# Side-chain preferences of a nanobody interface on an archaeal URO-D domain protein

The surface covered by the nanobody was largely hydrophobic, formed by a helix near the target's C-terminus and the neighbouring strands and loops. The target was an archaeal protein containing a uroporphyrinogen decarboxylase (URO-D) domain.

Target sequence: MTSRGGVGVLHICGNVQKILKEMAEVGFDALSIEEKVDVAAAKAVIGPRPALVGNISAAKTLFLGKPEQVREEAKRAIAAGINVLAPGCGIAPRTPLENIRALVDAST

Starting nanobody: QVQLVESGGGSVQAGGSLRLSCAASGNVASLMNAGWFRQGPGKEREGVASIIVILGRPYYTDSVKGRFTISQDNAKNTIYLQMNSLKPEDTAMYFCAGSAQFLIGRPLAPLYQYWGRGTQVTVSS

Folding the sequences together gives this model.
Amino acid sequence: MTSRGGVGVLHICGNVQKILKEMAEVGFDALSIEEKVDVAAAKAVIGPRPALVGNISAAKTLFLGKPEQVREEAKRAIAAGINVLAPGCGIAPRTPLENIRALVDAST
Amino acid sequence: QVQLVESGGGSVQAGGSLRLSCAASGNVASLMNAGWFRQGPGKEREGVASIIVILGRPYYTDSVKGRFTISQDNAKNTIYLQMNSLKPEDTAMYFCAGSAQFLIGRPLAPLYQYWGRGTQVTVSS
């Protein structure tokens, strides 16, 4: 579906903290960010728009970590200003289901 | 390459119920989230409900909590929206949507890639 009222969603790989203001000024509806991005600093730069999507580590936390580590990282991301909680990149095959559940439950 | 087909729309008096269905076909294994959106006359499209497919975990926008229920039948690759206690304000074109992204929380339309053509719901007072 094409965007309405904006230019869609931008996924930015890597640590792109320095260019976030320019990216937000383009008018994207959402920015998808990875775990290396400082969410609070990004939010301070971009303001209430675009929505921030991310930024849970798919490898270190979801695949390799434990449920308690997943919950802690998720709660920190939400407190820092994440609007839509998601992995920073795709979920690896065979990611433990208990870690996926912990991520989902942290938003409750 | 996921196709979504909605059905079950129609007209109903306020206080009534309807059940929408959305049949998914194609590469359905790629769907991480599915959901329902709606667009009323002269309004922007808004999220209604979503579900995380592998967990069956639902989310709702505030205006429908307690009245609408999203569910799924994985054997049929179908998601449903049970709409109870319908109000004239619920009148809208309802769209089924899907996303290959794993998303937590209320549905946000720009994050969804696959869309049905919509089914009309009209609630008369």
């Amino acid at each position: 579906m094409t965007s309405r009222g904006g230019v869609g969603v931008l996924h930015i790989c890597g640590n792109v903290q320095k260019i976030l203001k320019e990216m937000a000024e383009v008018g994207f509806d959402a920015l998808s960010i990875e775990e290396k991005v400082d969410v609070a600093a990004a939010k301070a730069v971009i303001g209430p728009r675009p929505a921030l999507v991310g930024n849970i580590s798919a490898a270190k936390t979801l695949f390799l970590g434990k449920p308690e580590q997943v919950r802690e990282e998720a709660k920190r991301a939400i407190a820092a200003g994440i609007n839509v909680l998601a992995p920073g990149c795709g979920i690896a095959p065979r990611t433990p289901l208990e870690n996926i559940r912990a991520l989902v439950d942290a938003s409750t | 390459q996921v196709q979504l087909v909605e059905s079950g729309g129609g007209s109903v008096q306020a206080g009534g119920s309807l059940r929408l269905s959305c049949a998914a076909s194609g590469n359905v294994a790629s769907l991480m989230n599915a959901g329902w959106f709606r667009q009323g006359p002269g309004k922007e499209r808004e999220g209604v409900a979503s579900i995380i497919v592998i967990l069956g975990r639902p989310y709702y926008t505030d205006s429908v909590k307690g009245r609408f229920t999203i569910s799924q039948d994985n054997a049929k690759n179908t998601i449903y929206l049970q709409m109870n206690s319908l109000k004239p304000e619920d009148t809208a074109m309802y769209f089924c949507a899907g996303s290959a992204q794993f998303l937590i929380g209320r549905p946000l339309a720009p994050l969804y890639q696959y869309w049905g053509r919509g089914t009309q719901v009209t609630v008369s007072s």

Residues are numbered sequentially along each chain, without an antibody numbering scheme. All structures and outcomes here came from computation, and no affinity was measured.

At the outset, the binder's CDR2 lay against the target helix spanning L97 to V104, while CDR3 reached both that helix and the strands carrying target V9, V53, V84 and L85. Each design was made from, and compared with, the best obtained so far, called the working design. All changes refer to the binder.

## CDR3 along the target's strands

The first design, I104W, underperformed the starting nanobody in silico. Isoleucine had formed a backbone-to-backbone hydrogen bond with target L85 while its side chain nestled against target L85, L103 and V104. With tryptophan the complex could not be modelled reliably, perhaps because the indole was too large for this site.

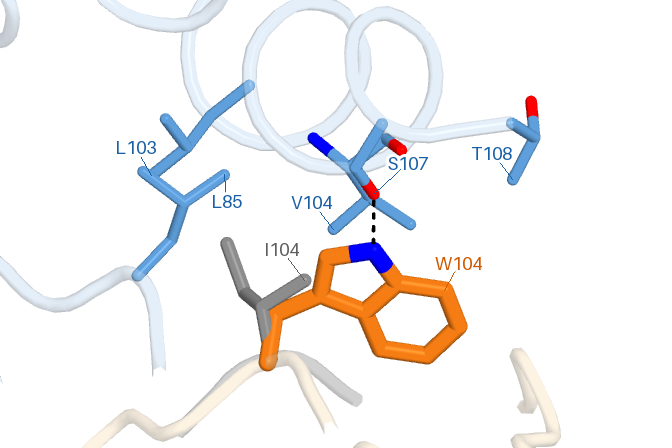
I104W beside target L85, L103 and V104, with the old side chain in gray, the new one in orange and target residues in blue. These views use one predicted model apiece and draw its polar contacts as dashes; the text goes by what most predictions agree on, which may be fewer bonds.

L111P also underperformed. The CDR3 leucine had rested on target V9, V53 and V84, and its replacement left the binder's placement uncertain. Proline is shorter and restricts the backbone, so it plausibly could not reach across these valines.

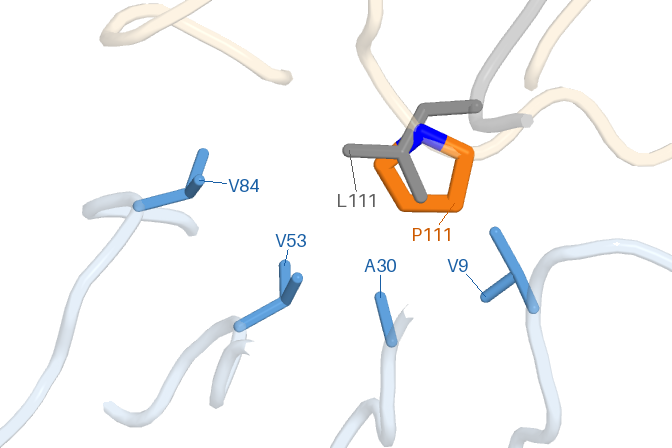
L111P with target V9, A30, V53 and V84.

Combining L55W in CDR2 with L111I gave a design that fell short of the starting sequence. L55 had lain along target L97, I100, R101 and V104, and L111 on the strand valines. No dependable model emerged, and the loss could not be assigned to either the larger ring or the altered branching.

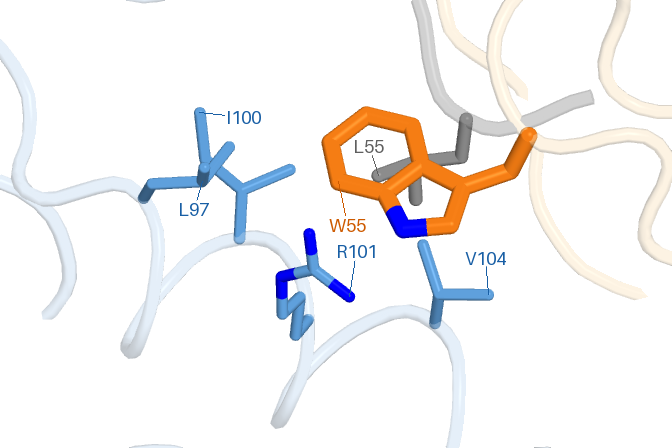
L55W with target L97, I100, R101 and V104.

The CDR3 pair S99T and L108M outperformed the starting nanobody in silico and became the working design. Position 99 made no consistent target contact with either side chain. L108 had only grazed target V84, whereas the longer, flexible methionine settled against target A51, although binder I54 lost its contact with target I100. The added reach may have helped, but neither change was tested alone.

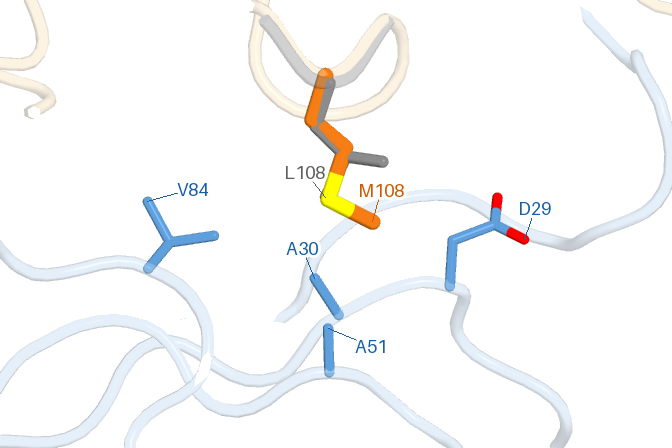
L108M with target D29, A30, A51 and V84.

## Between the strands and the helix

With Y59M in CDR2 and I104M in CDR3, the next design underperformed the working design. Y59 had brushed target V104 and S107, and M59 made no lasting contact. M104 preserved isoleucine's backbone bond and packing and extended to target S107. Binder I54 also regained target I100, and binder R57 formed a salt bridge with target D105. These additions did not explain the poorer result.

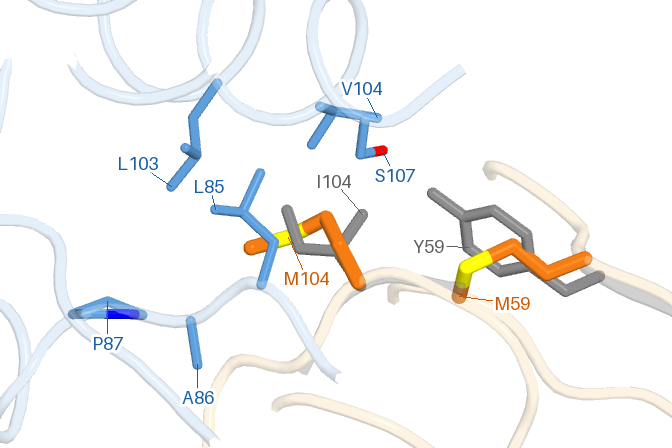
I104M and Y59M with target L85, L103, V104 and S107.

L111P, now introduced into the design carrying T99 and M108, underperformed by a wide margin. Replacing the leucine that covered target V9, V53 and V84 again left no trustworthy model, suggesting that proline was unsuitable in both backgrounds.

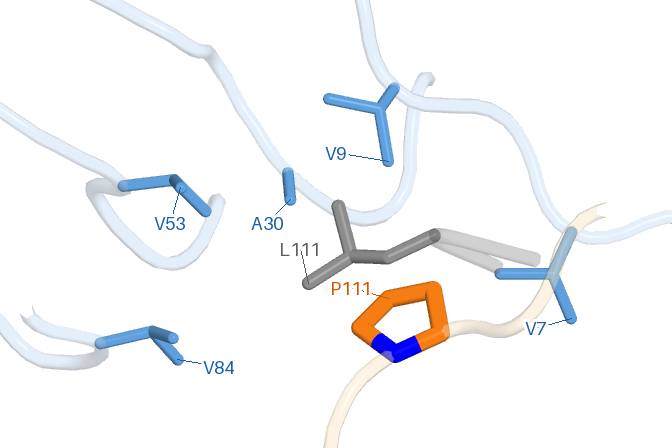
L111P near target V7, V9, V53 and V84.

I52T in CDR2 together with L103T in CDR3 likewise underperformed in silico. Binder I52 had leaned on target V104, and binder L103 had skimmed target V53, V84, L85 and A86. The resulting complex was too uncertain to interpret. Hydroxyl groups may have been unwelcome on this nonpolar surface, although the two effects were not separated.

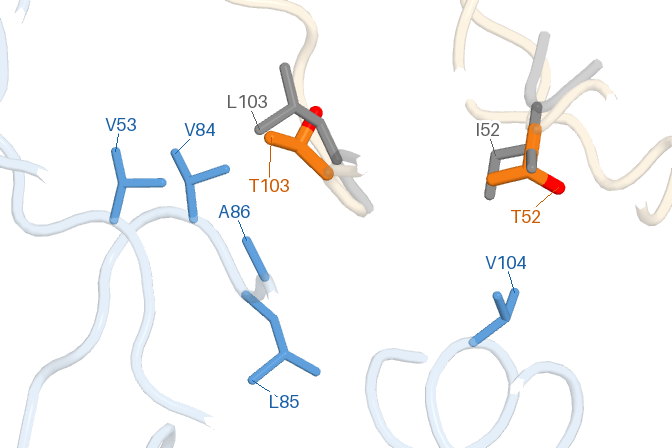
L103T and I52T with target V53, V84, L85, A86 and V104.

The single CDR3 change F102L outperformed the working design by a large margin and was carried forward. Phenylalanine had touched target P87, I91, I100 and V104. Leucine retained only P87 in this model, while binder I54 came to rest on target L97. The smaller side chain may have let the loops seat more comfortably against the helix, an advantage not evident from its own reduced contacts.

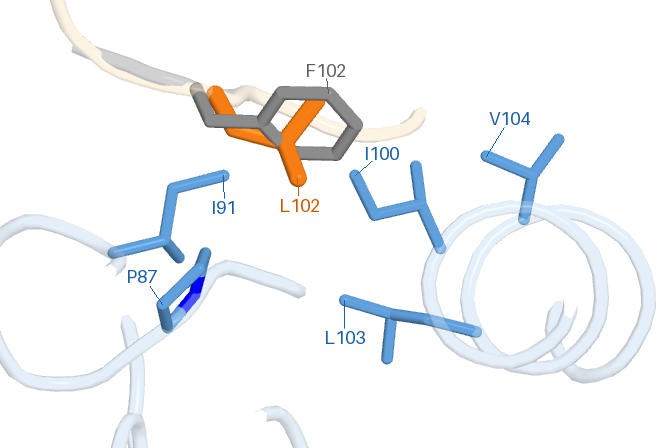
F102L with target P87, I91, I100, L103 and V104.

## The periphery and the helix face

V28T in CDR1 performed on a par with the working design and was not kept. Neither valine nor the similarly shaped threonine engaged the target consistently, which fitted the neutral result.

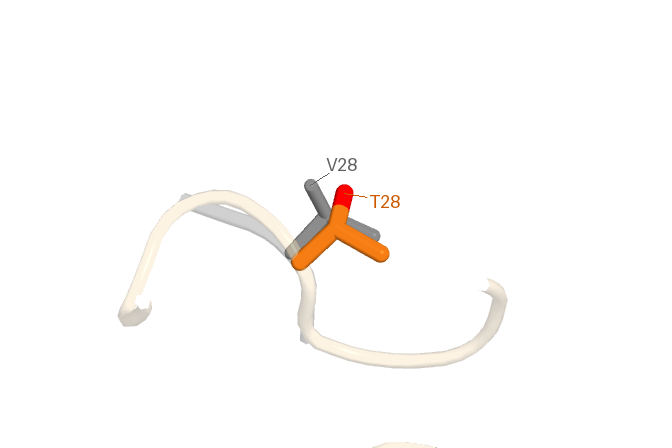
V28T, with no target residue close enough to be drawn.

Y59W also left performance in silico essentially unchanged and was set aside. Tyrosine's faint contact with target V104 and S107 disappeared. The salt bridge between binder R57 and target D105 appeared, and binder L103 and M108 met target V84, without net benefit. Position 59 therefore seemed to contribute little.

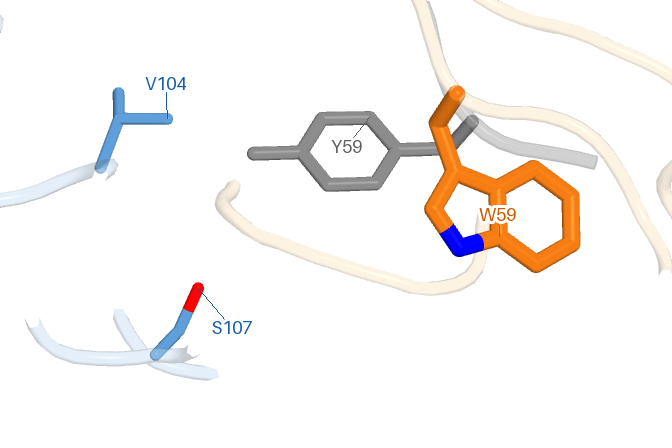
Y59W with target V104 and S107.

The CDR2 change I54T underperformed the working design. Isoleucine had lain against target L97, whereas threonine made no stable contact. Because this change stood alone, it suggested that a hydrophobic side chain at position 54 helped hold the loop on the helix.

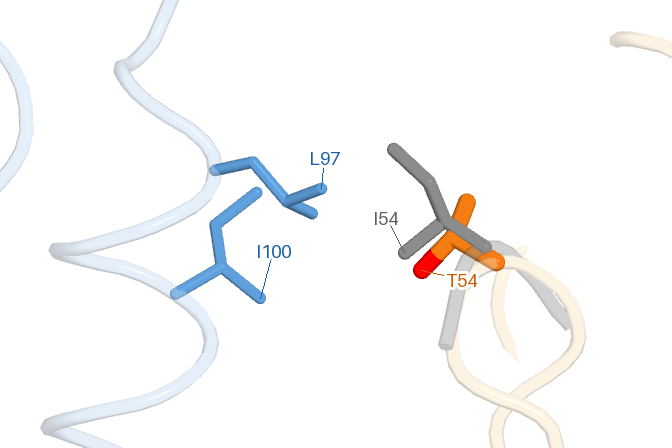
I54T with target L97 and I100.

R57V in CDR2, paired with R106P in CDR3, outperformed the working design in silico and replaced it. Valine maintained arginine's contact with target V104, although binder I52 and L55 lost theirs. Position 106 had no persistent target contact before or after. A compact nonpolar residue may have suited target V104, or proline may have stiffened CDR3, but the contacts did not settle which change mattered.

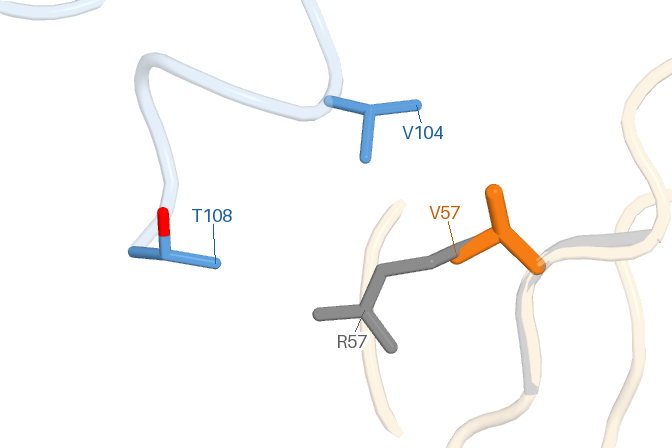
R57V with target V104 and T108.

A design bearing L55Y and L111I underperformed substantially. Y55 kept leucine's contacts with target L97 and I100 but lost R101, and binder I54 parted from target L97. I111 held target V9 and V53 but no longer reached V84. New contacts from binder L102 to target I91, and from binder L103 and M108 to target V84, evidently did not compensate. Either replacement could have spoiled the fit.

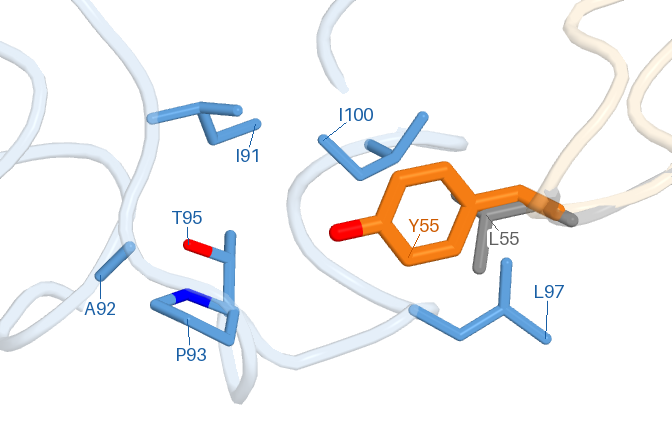
L55Y, with the old binder laid onto the new pose, beside target I91, P93, L97 and I100.

## CDR3 from the helix to the loop at target D29

I104Y with P110W, both in CDR3, greatly underperformed in silico. Y104 retained the backbone bond to target L85, but its packing moved from target L85, L103 and V104 to V104 and S107. Where P110 had touched target D29, tryptophan added a hydrogen bond to it and spread onto target G8 and V9. Binder L102 gained target I91, and binder L103 and M108 gained target V84, which L111 lost. The large rings may have displaced better-fitting aliphatic contacts.

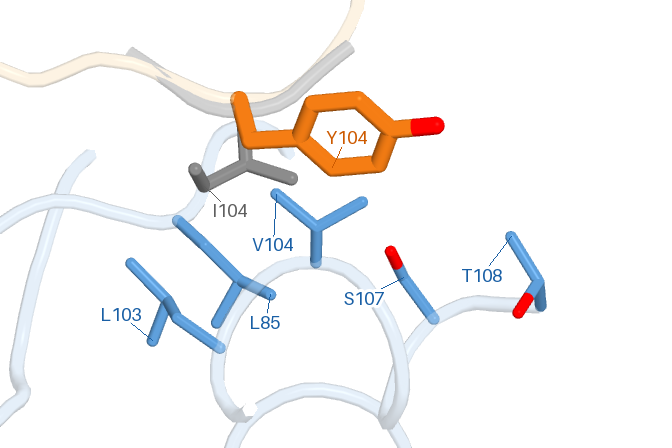
I104Y with target L85, L103, V104 and S107.

Pairing I104W with P110M left the design far behind the working design. Isoleucine had bridged target L85 and the helix, and proline had sat against target D29, but the new complex had no reliable arrangement. Tryptophan at position 104 was the likelier cause, having produced the same uncertainty alone.

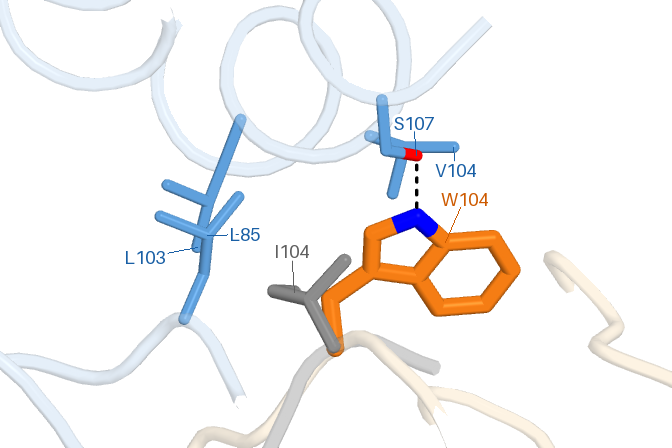
I104W with target L85, L103, V104 and S107.

V57P and P110L together underperformed markedly. P57 made only glancing contact with target V104, on which valine had rested. L110 kept target D29 and added G8, while binder L103 gained target V84. Proline may have distorted CDR2, or leucine may have suited the acidic loop poorly, and this design could not distinguish the two.

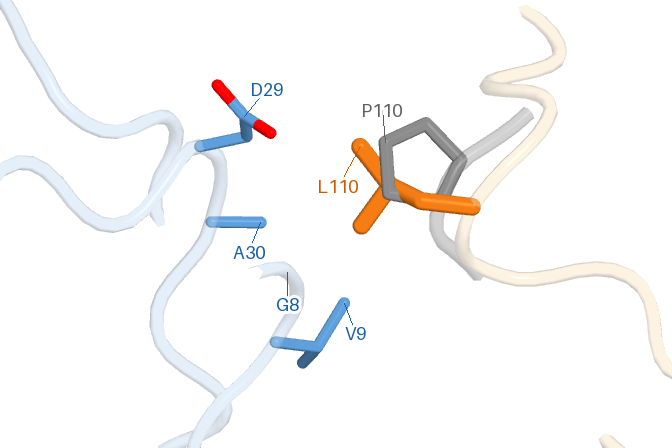
P110L with target G8, V9, D29 and A30.

The combination of Y59G and L111F also underperformed heavily in silico. Glycine gave up tyrosine's marginal contact with target V104 and S107, and F111 touched target V9 and V53 but missed V84. Binder M108 left target A51, and binder P110 shifted from target D29 to V9. The ring may have pushed this stretch of CDR3 out of place, although glycine could also have loosened the binder.

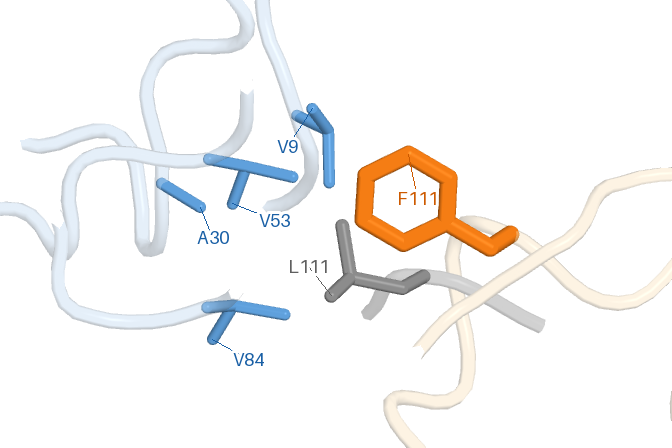
L111F with target V9, A30, V53 and V84.

Y59L with P110S roughly matched the working design and was not adopted. L59 lacked tyrosine's light contact with the helix. Serine stayed against target D29, hydrogen-bonded to it and reached target G8, while binder L103 gained target V84 and V57 lost target V104. A small polar residue thus appeared acceptable beside the aspartate.

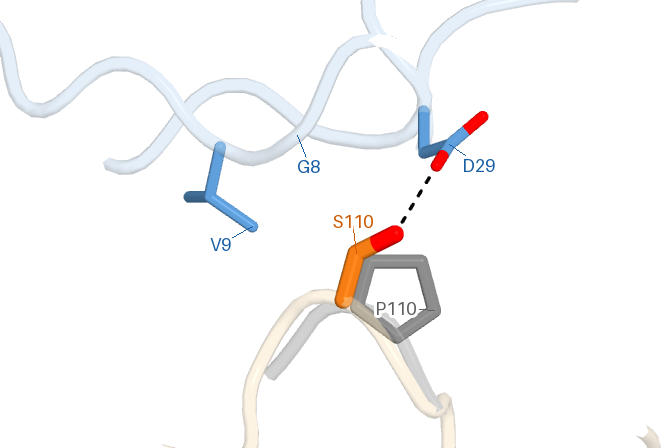
P110S with target G8, V9 and D29.

## Preferences of the target surface

The best design overall carried R57V, S99T, F102L, R106P and L108M. It far outperformed the starting nanobody in silico, and its interface was predicted with confidence.

Final sequence: QVQLVESGGGSVQAGGSLRLSCAASGNVASLMNAGWFRQGPGKEREGVASIIVILGVPYYTDSVKGRFTISQDNAKNTIYLQMNSLKPEDTAMYFCAGTAQLLIGPPMAPLYQYWGRGTQVTVSS

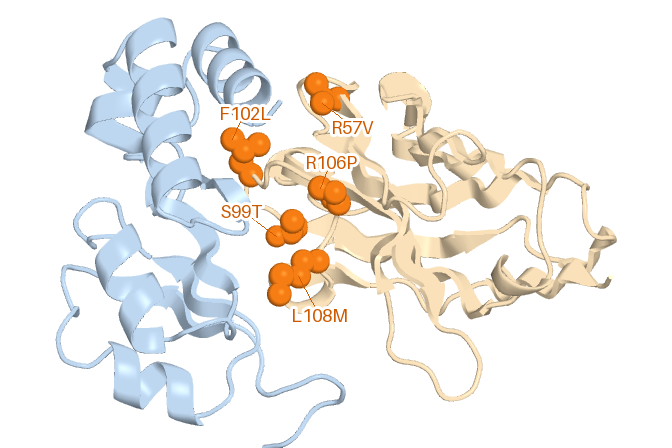
The whole final complex, with the target in pale blue, the binder in pale orange and side chains that differ from the start as orange spheres.

The predictions favored medium-sized aliphatic side chains across this surface. On the target helix, binder I54 covered L97, L55 lay along L97, I100 and R101, and V57 met V104. Binder L102, which in the final model touched target P87 and I100, was clearly preferred to phenylalanine. On the strands, the favored arrangement had binder I104 hydrogen-bonded through its backbone to target L85 and fitted against target L85, L103 and V104, with binder L111 spanning target V9, V53 and V84. Binder M108 reached target A51 and D29, though its benefit, like that of V57, was never isolated. Beside target D29, a small residue such as proline or serine appeared suitable at position 110.

The predictions argued against tryptophan at binder position 104, proline at 111 and threonine at 54. Less directly, through combined changes, they disfavored aromatic rings at 55 and 111, any other tested replacement at 104 or 111, and larger residues at 110. Positions 28 and 59 offered little to gain. Overall, predicted binding appeared to depend more on close hydrophobic fit than on added bulk or extra polar contacts.